Q: The target is the anti-sigma factor antagonist from Planosporangium: MQVVVVPTGADSVQLAVIGEVDCITSPRLKARLWWALAEFDPRELVVDLSGVSFLDSTGRGALLYGWRIAQRHNCQLTVADPQPRVLAMLRIAGVAAHLGLDAAHS

The starting nanobody, numbered sequentially along its chain, is: QVQLQESGGGLVQAGGSLRLSCAASGSISRIYLAGWYRQAPGKQREFVAISYEGKEIYAGSVKGRFTISRDNAKNTVYLQMNSLEPEDTAVYYCNVLPKSGKYWGQGTQVTVSA

Predicted starting complex, target first:
């Protein structure tokens, strides 16, 4: 799993995740999310899942962790471009709504 | 805002080459990240390559055969595909991240015959 952090403006950061997010890789995702928030202090952080082929419950937990940290730093964390299988995992327990994925129904 | 037009797909024999292009138009100031992805019928979308700040990341299955590049003057992203195999058959999609909001192309079909 690789993580690319791209500042895209004065107050915005894109964090692109590539590969599989599971119990082995989710600690690194958490660390990169924390680092991006601390380093750039953004108002918006977009976690780009275009390159994610698999994400399990530990990956979902890592994204929730990042969302909670972002809330404490006055940053809106959203998720972009999960493929259908990954999106289905993020919808479990209503997590997708926190991540900006089900805005039409929220 | 930004519109993407992909081209360069088609039918090619195994061992052949294709060059895909993804031209960005509209209100675009800079491309921060550009990527190529592919999806074969009945399969999930697969990462192929990204370009970010002079760095390139490739999927293991295409490393050494595919090269992502871009021409910032033309706002165009390329994927040079060499030594093509039947397993490379898919619809290829580009995306770009300009200032904000990620934009996707409609896809171009690549078919590699044995």

A: All structures and binding outcomes here are computer predictions, not measurements.

Q: What does arginine in place of the binder's Leu33, in CDR1, do?

A: Predicted affinity is far lower. Leucine lightly touches the target's Val4, Val6 and Ala16, and arginine yields no reliable pose. A charge probably suits this nonpolar patch poorly.

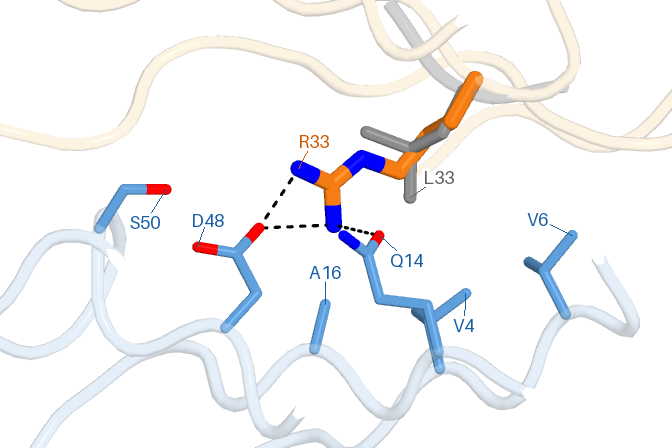
Arginine (orange) in place of Leu33 (gray), with target residues including Val4, Val6 and Ala16 in blue. Only one of the repeated predictions is pictured each time, with dashes for its possible hydrogen bonds; the description keeps to bonds found in a majority of the models.

Q: What about aspartate in place of Tyr32, tyrosine in place of Ile57, isoleucine in place of Leu97 and tyrosine in place of Ser100?

A: This candidate is predicted to bind far more weakly. Ser100 has no lasting contact, but the other three original residues pack against the target's strands. Without a dependable new pose, no single mutation can be blamed.

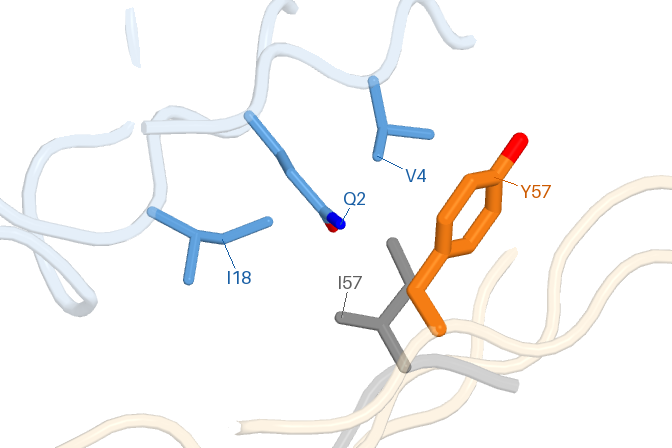
Tyrosine in place of Ile57, with target Gln2, Val4 and Ile18.

Q: And serine in place of Asn95, in CDR3?

A: Predicted affinity is much higher, making this the running best. Asparagine grazes target Ser50, while serine makes no steady contact. The smaller side chain may make room for the binder's Tyr37, which gains a hydrogen bond to Ser50, although its Tyr52 loses one to target Val5's backbone.

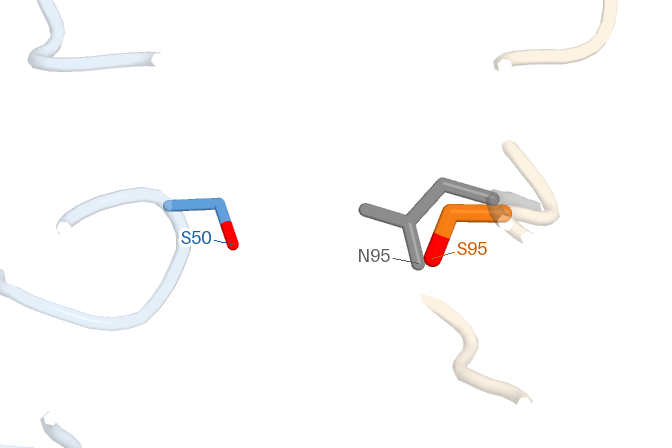
Serine in place of Asn95, with target Ser50.

Q: Keeping Ser95, how does asparagine in place of Ile57, in CDR2, fare?

A: It is predicted to bind much more weakly. Isoleucine rests against target Gln2 and Ile18, whereas asparagine keeps only Ile18. The pose shifts, and binder Arg45 loses its hydrogen bond to target Ser50's backbone. A nonpolar residue here may help seat the binder.

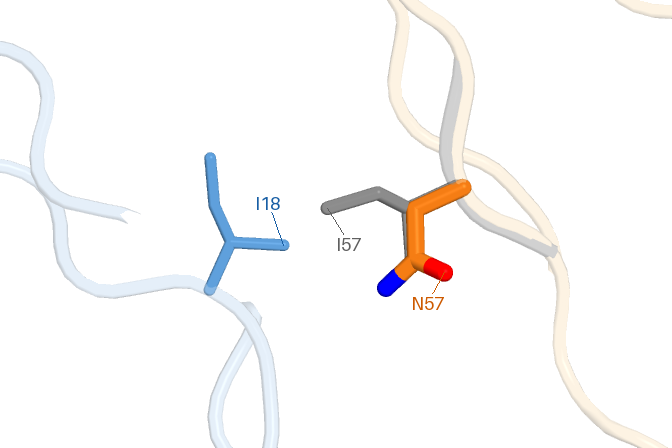
Asparagine in place of Ile57, with target Ile18 and the old binder overlaid on the new pose.

Q: What of tyrosine in place of Ile57 with isoleucine in place of Leu97?

A: Predicted affinity is far lower, and no credible pose emerges. Tyrosine may crowd target Gln2 and Ile18, or isoleucine may spoil leucine's fit against target Thr8 and Gln14.

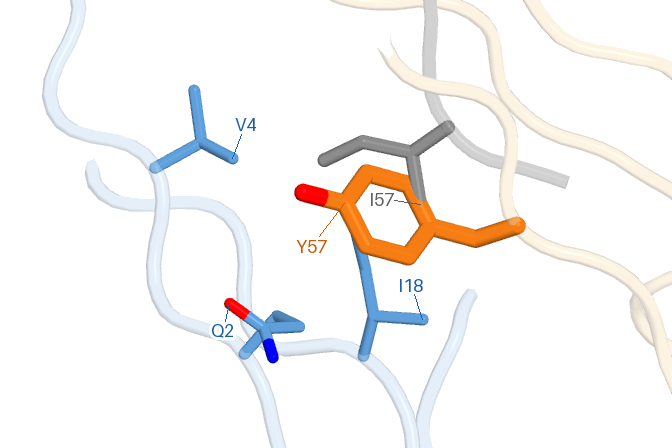
Tyrosine in place of Ile57, beside target Gln2, Val4 and Ile18.

Q: And arginine in place of Tyr32, in CDR1?

A: The candidate is predicted to bind far more weakly. Ring packing on target Val6 and Thr8 gives way to a hydrogen bond to Pro7's backbone, apparently a poor trade. Binder Ile57 also loses its packing against target Ile18.

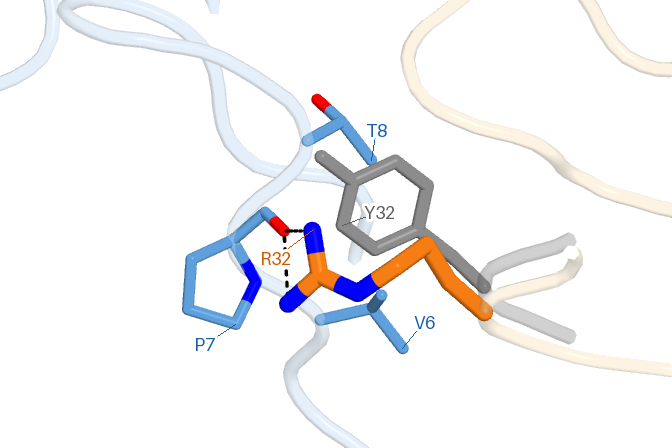
Arginine in place of Tyr32, with target Val6, Pro7 and Thr8.

Q: Suppose arginine in place of Tyr32 comes with tryptophan in place of Tyr52 and asparagine in place of Lys99?

A: Predicted affinity is higher, and all three enter the running best. Tryptophan covers target Val4 and Val6 as tyrosine does, but with a larger ring system. Asn99 gains a backbone-to-backbone hydrogen bond with target Gly9, and binder Lys102 adds a salt bridge to target Asp81. Arg32 makes only glancing contact and is unfavorable alone, so its companions probably supply the gain.

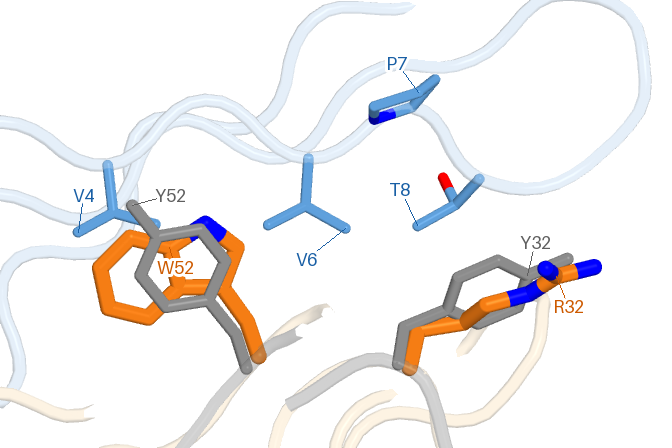
Arginine in place of Tyr32 and tryptophan in place of Tyr52, with target Val4, Val6 and Thr8.

Q: Next, valine in place of Ile50, with phenylalanine in place of both Leu97 and Pro98?

A: Predicted affinity is much lower. The shorter valine hardly reaches target Ile18, Phe97 trades target Thr8 for Asp48, and the bond to target Gly9 disappears. Phe98 finds no steady partner. Any of these could matter.

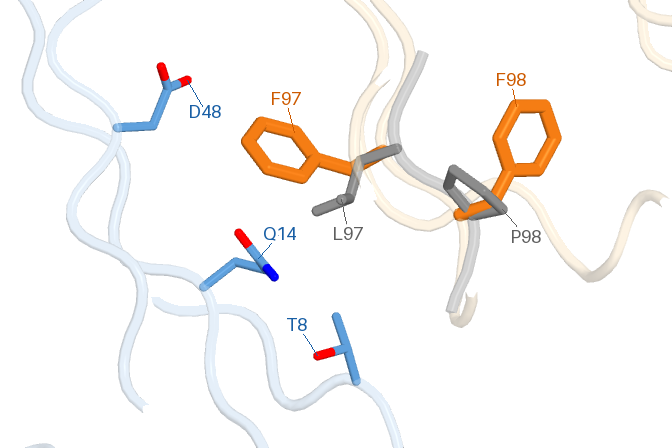
Phenylalanine in place of Leu97 and Pro98, with target Thr8, Gln14 and Asp48.

Q: How about phenylalanine in place of Trp52, aspartate in place of Glu53, isoleucine in place of Leu97 and glutamate in place of Asn99?

A: This combination is predicted to bind far more weakly. A smaller ring might cover target Val4 and Val6 less well, but there is no trustworthy pose to show it.

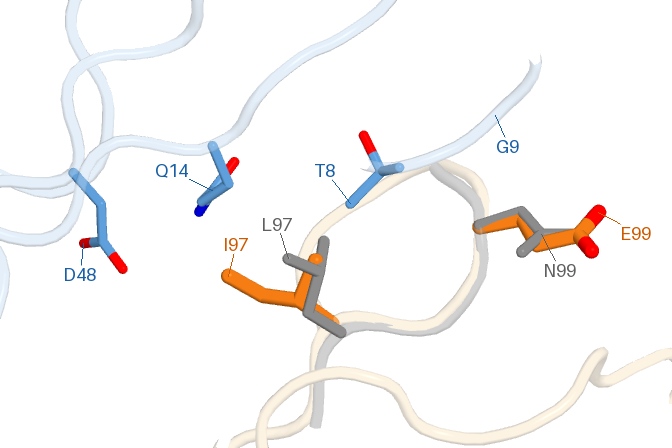
Isoleucine in place of Leu97 and glutamate in place of Asn99, overlaid on the earlier pose by target Thr8, Gly9 and Gln14.

Q: And leucine in place of Ile50, arginine in place of Leu97 and phenylalanine in place of Lys102?

A: Predicted affinity is far lower, with the pose uncertain. Lys102 forms salt bridges with target Asp48 and Asp81 and a hydrogen bond to Ser50. Phenylalanine cannot replace these, though the other mutations may also contribute.

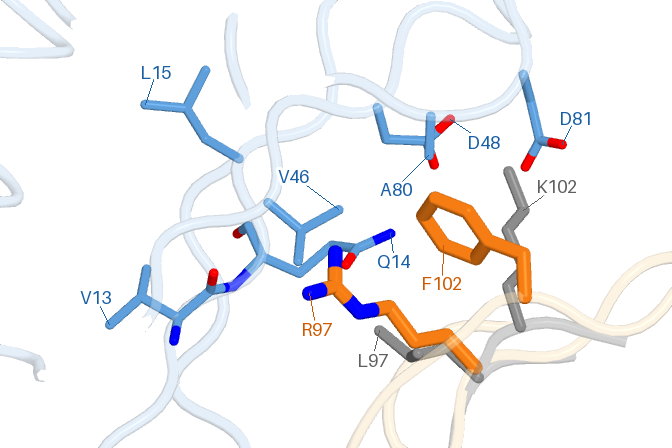
Phenylalanine in place of Lys102 and arginine in place of Leu97, overlaid on the earlier pose by target Gln14, Asp48 and Asp81.

Q: What follows from threonine in place of both Glu56 and Leu97?

A: The pair is predicted to bind more tightly and joins the running best. Thr97 preserves the packing on target Thr8 and Gln14 and adds a hydrogen bond to Gln14, plausibly suiting these polar neighbors. Binder Arg32 gains a bond to target Thr8's backbone, while Tyr37 loses its bond to target Ser50. Position 56 has no steady contact either way, but removing its charge could matter.

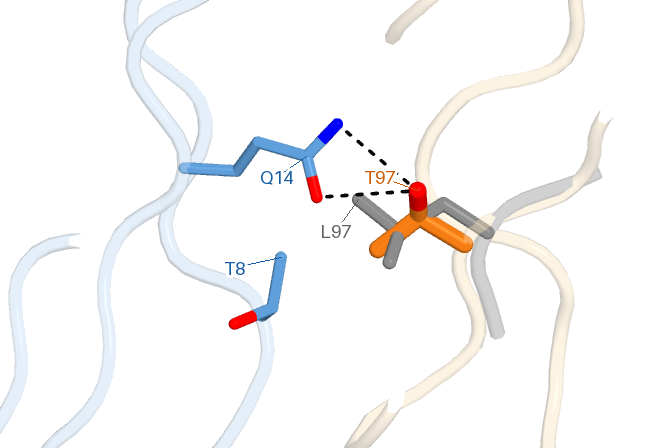
Threonine in place of Leu97, with target Thr8 and Gln14.

Q: Then lysine in place of Arg32, isoleucine in place of Leu33, asparagine in place of Ser95 and isoleucine in place of Pro98?

A: Predicted affinity is higher, so all four carry forward. Ile33 packs against target Val6 and Gln14, which leucine only brushes. That may outweigh the lost hydrogen bonds to the backbone of target Thr8 and Gly9, though its effect is not isolated. Lys32 still leans on Thr8, while Asn95 and Ile98 make little or no contact.

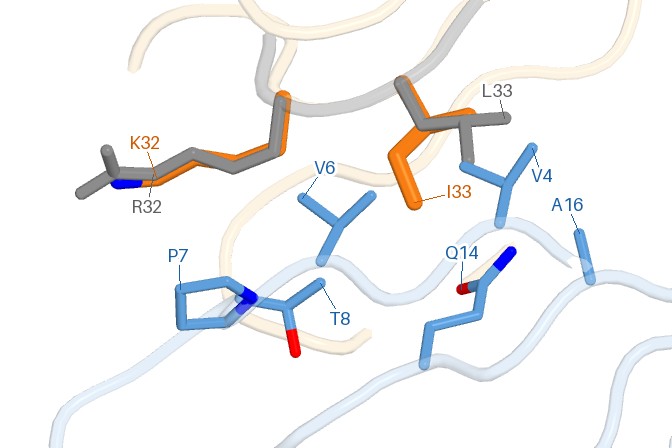
Isoleucine in place of Leu33 and lysine in place of Arg32, with target Val6, Thr8 and Gln14.

Q: What about proline in place of Ile50, in CDR2?

A: It is predicted to bind much more weakly. Proline packs against target Ile18, which isoleucine now only skims, but binder Trp52 loses its packing on target Val6. Proline's constrained backbone may distort the start of CDR2.

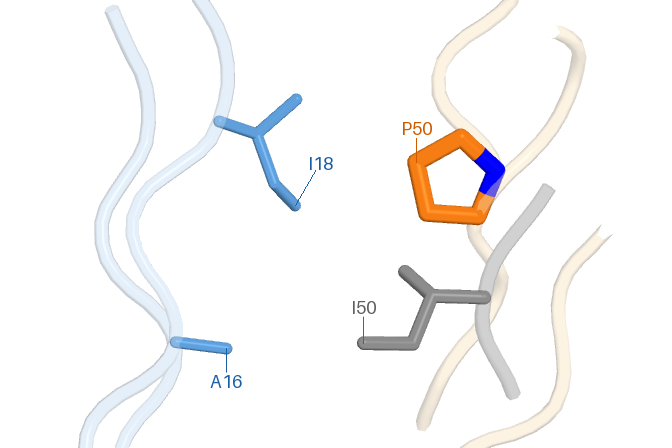
Proline in place of Ile50, with target Ala16 and Ile18.

Q: And tyrosine in place of Ile33 with valine in place of Ile50?

A: Predicted affinity is lower. Position 33 moves from target Val6 and Gln14 to Val4 and Ala16, perhaps a poorer fit, while position 50 stays in marginal contact.

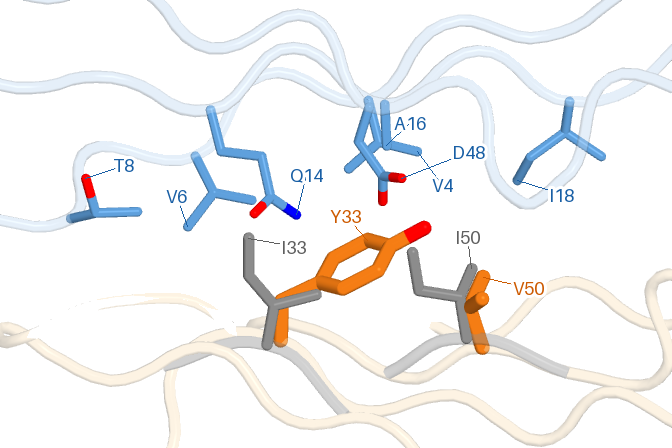
Tyrosine in place of Ile33 and valine in place of Ile50, with target Val4, Val6, Ala16 and Ile18.

Q: How does leucine in place of Ile57 do with phenylalanine in place of Asn95?

A: Much lower predicted affinity results, without a convincing pose. Asn95 only grazes target Asp81, and there may be no room there for a ring. Leucine could contribute too.

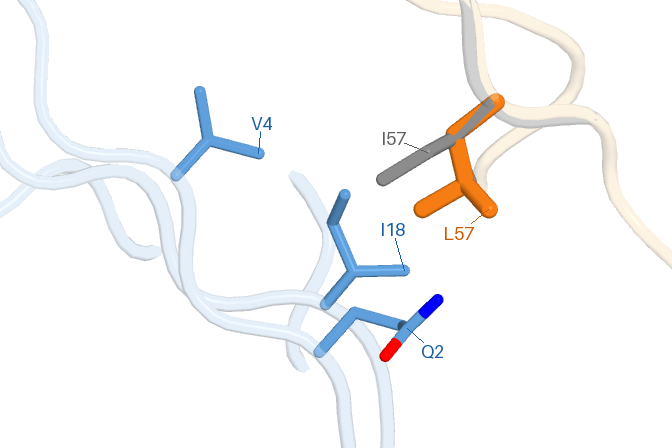
Leucine in place of Ile57, overlaid on the earlier pose by target Gln2, Val4 and Ile18.

Q: What if leucine in place of Ile57 accompanies arginine in place of Thr97?

A: That candidate is predicted to bind more weakly. Leucine keeps target Gln2 but loses Ile18, while arginine hydrogen-bonds to target Thr8 and Gln14 and forms a salt bridge with Glu44. The contacts do not readily explain the drop.

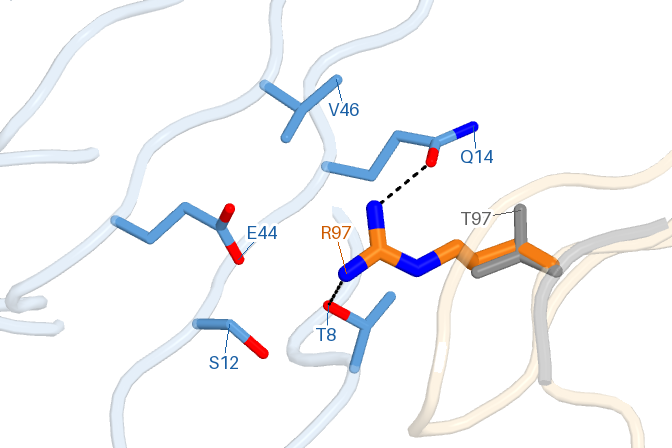
Arginine in place of Thr97, with target Thr8, Gln14 and Glu44.

Q: And valine in place of Ile57?

A: Predicted affinity is about unchanged, and the running best keeps isoleucine. Valine also holds target Gln2 and loses Ile18, so that contact seems dispensable. Being nonpolar and branched near the backbone may matter more.

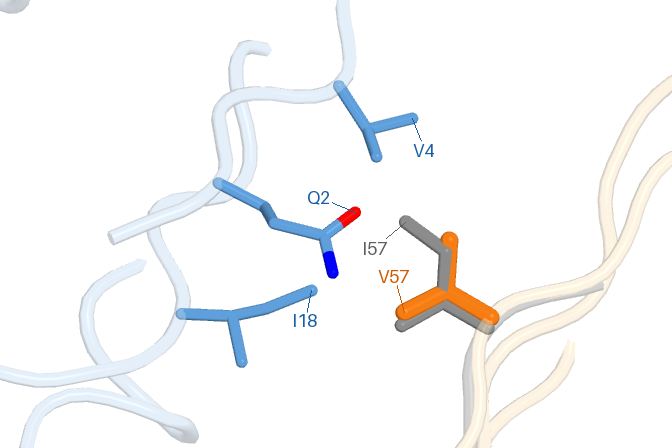
Valine in place of Ile57, with target Gln2, Val4 and Ile18.

Q: What about methionine in place of both Ile33 and Trp52, serine in place of Ile57 and leucine in place of Lys102?

A: This is predicted to bind far more weakly, with no reliable pose. It alters three residues lying against the target's strands and removes the charge facing target Asp48 and Asp81, so the causes cannot be separated.

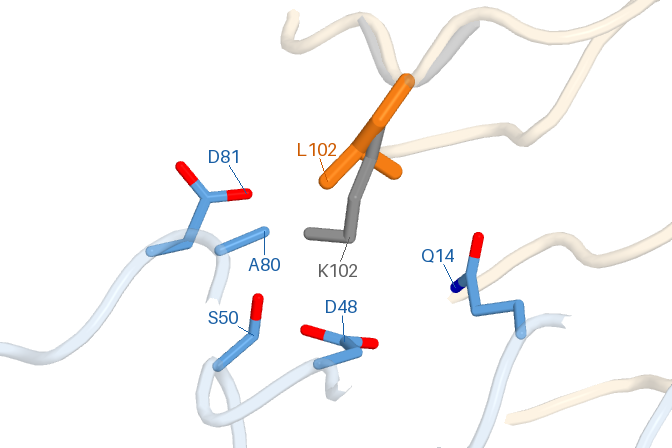
Leucine in place of Lys102, overlaid on the earlier pose by target Asp48, Ser50 and Asp81.

Q: Which design is best overall?

A: The one carrying Lys32, Ile33, Trp52, Thr56, Thr97, Ile98 and Asn99, predicted to bind far more tightly than the start: QVQLQESGGGLVQAGGSLRLSCAASGSISRIKIAGWYRQAPGKQREFVAISWEGKTIYAGSVKGRFTISRDNAKNTVYLQMNSLEPEDTAVYYCNVTINSGKYWGQGTQVTVSA

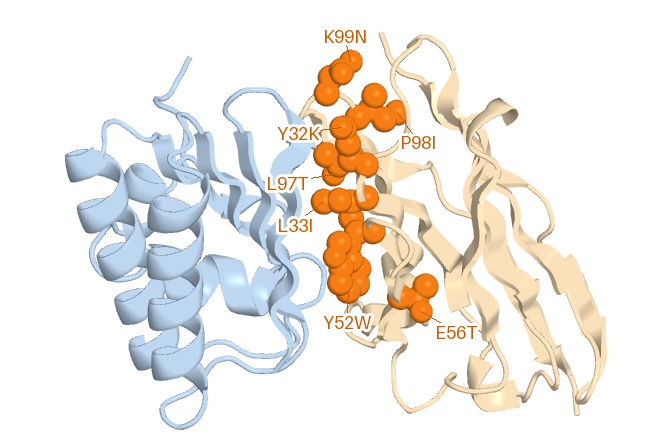
The final complex, with the target pale blue, the binder pale orange and side chains differing from the start as orange spheres.

Q: What does this target want from a binder?

A: The predictions favor nonpolar side chains along the target's strands: binder Ile33 on Val6 and Gln14, Trp52 on Val4 and Val6, and isoleucine or valine at 57 beside Gln2. In CDR3, they favor a small polar Thr97 at target Gln14 and a positive Lys102 at target Asp48 and Asp81, though several of these preferences rest on combined mutations.

The unmutated framework supplies the rest, with Phe47 on target Ile18, and Tyr37, Gln44, Arg45 and Trp104 around target Ser50, Asp81 and Gln83. The predictions disfavor arginine at binder position 33, proline at 50, asparagine at 57 and arginine at 32 on its own, as well as the combinations tried with rings at 57, 95 or 97 or an uncharged residue at 102.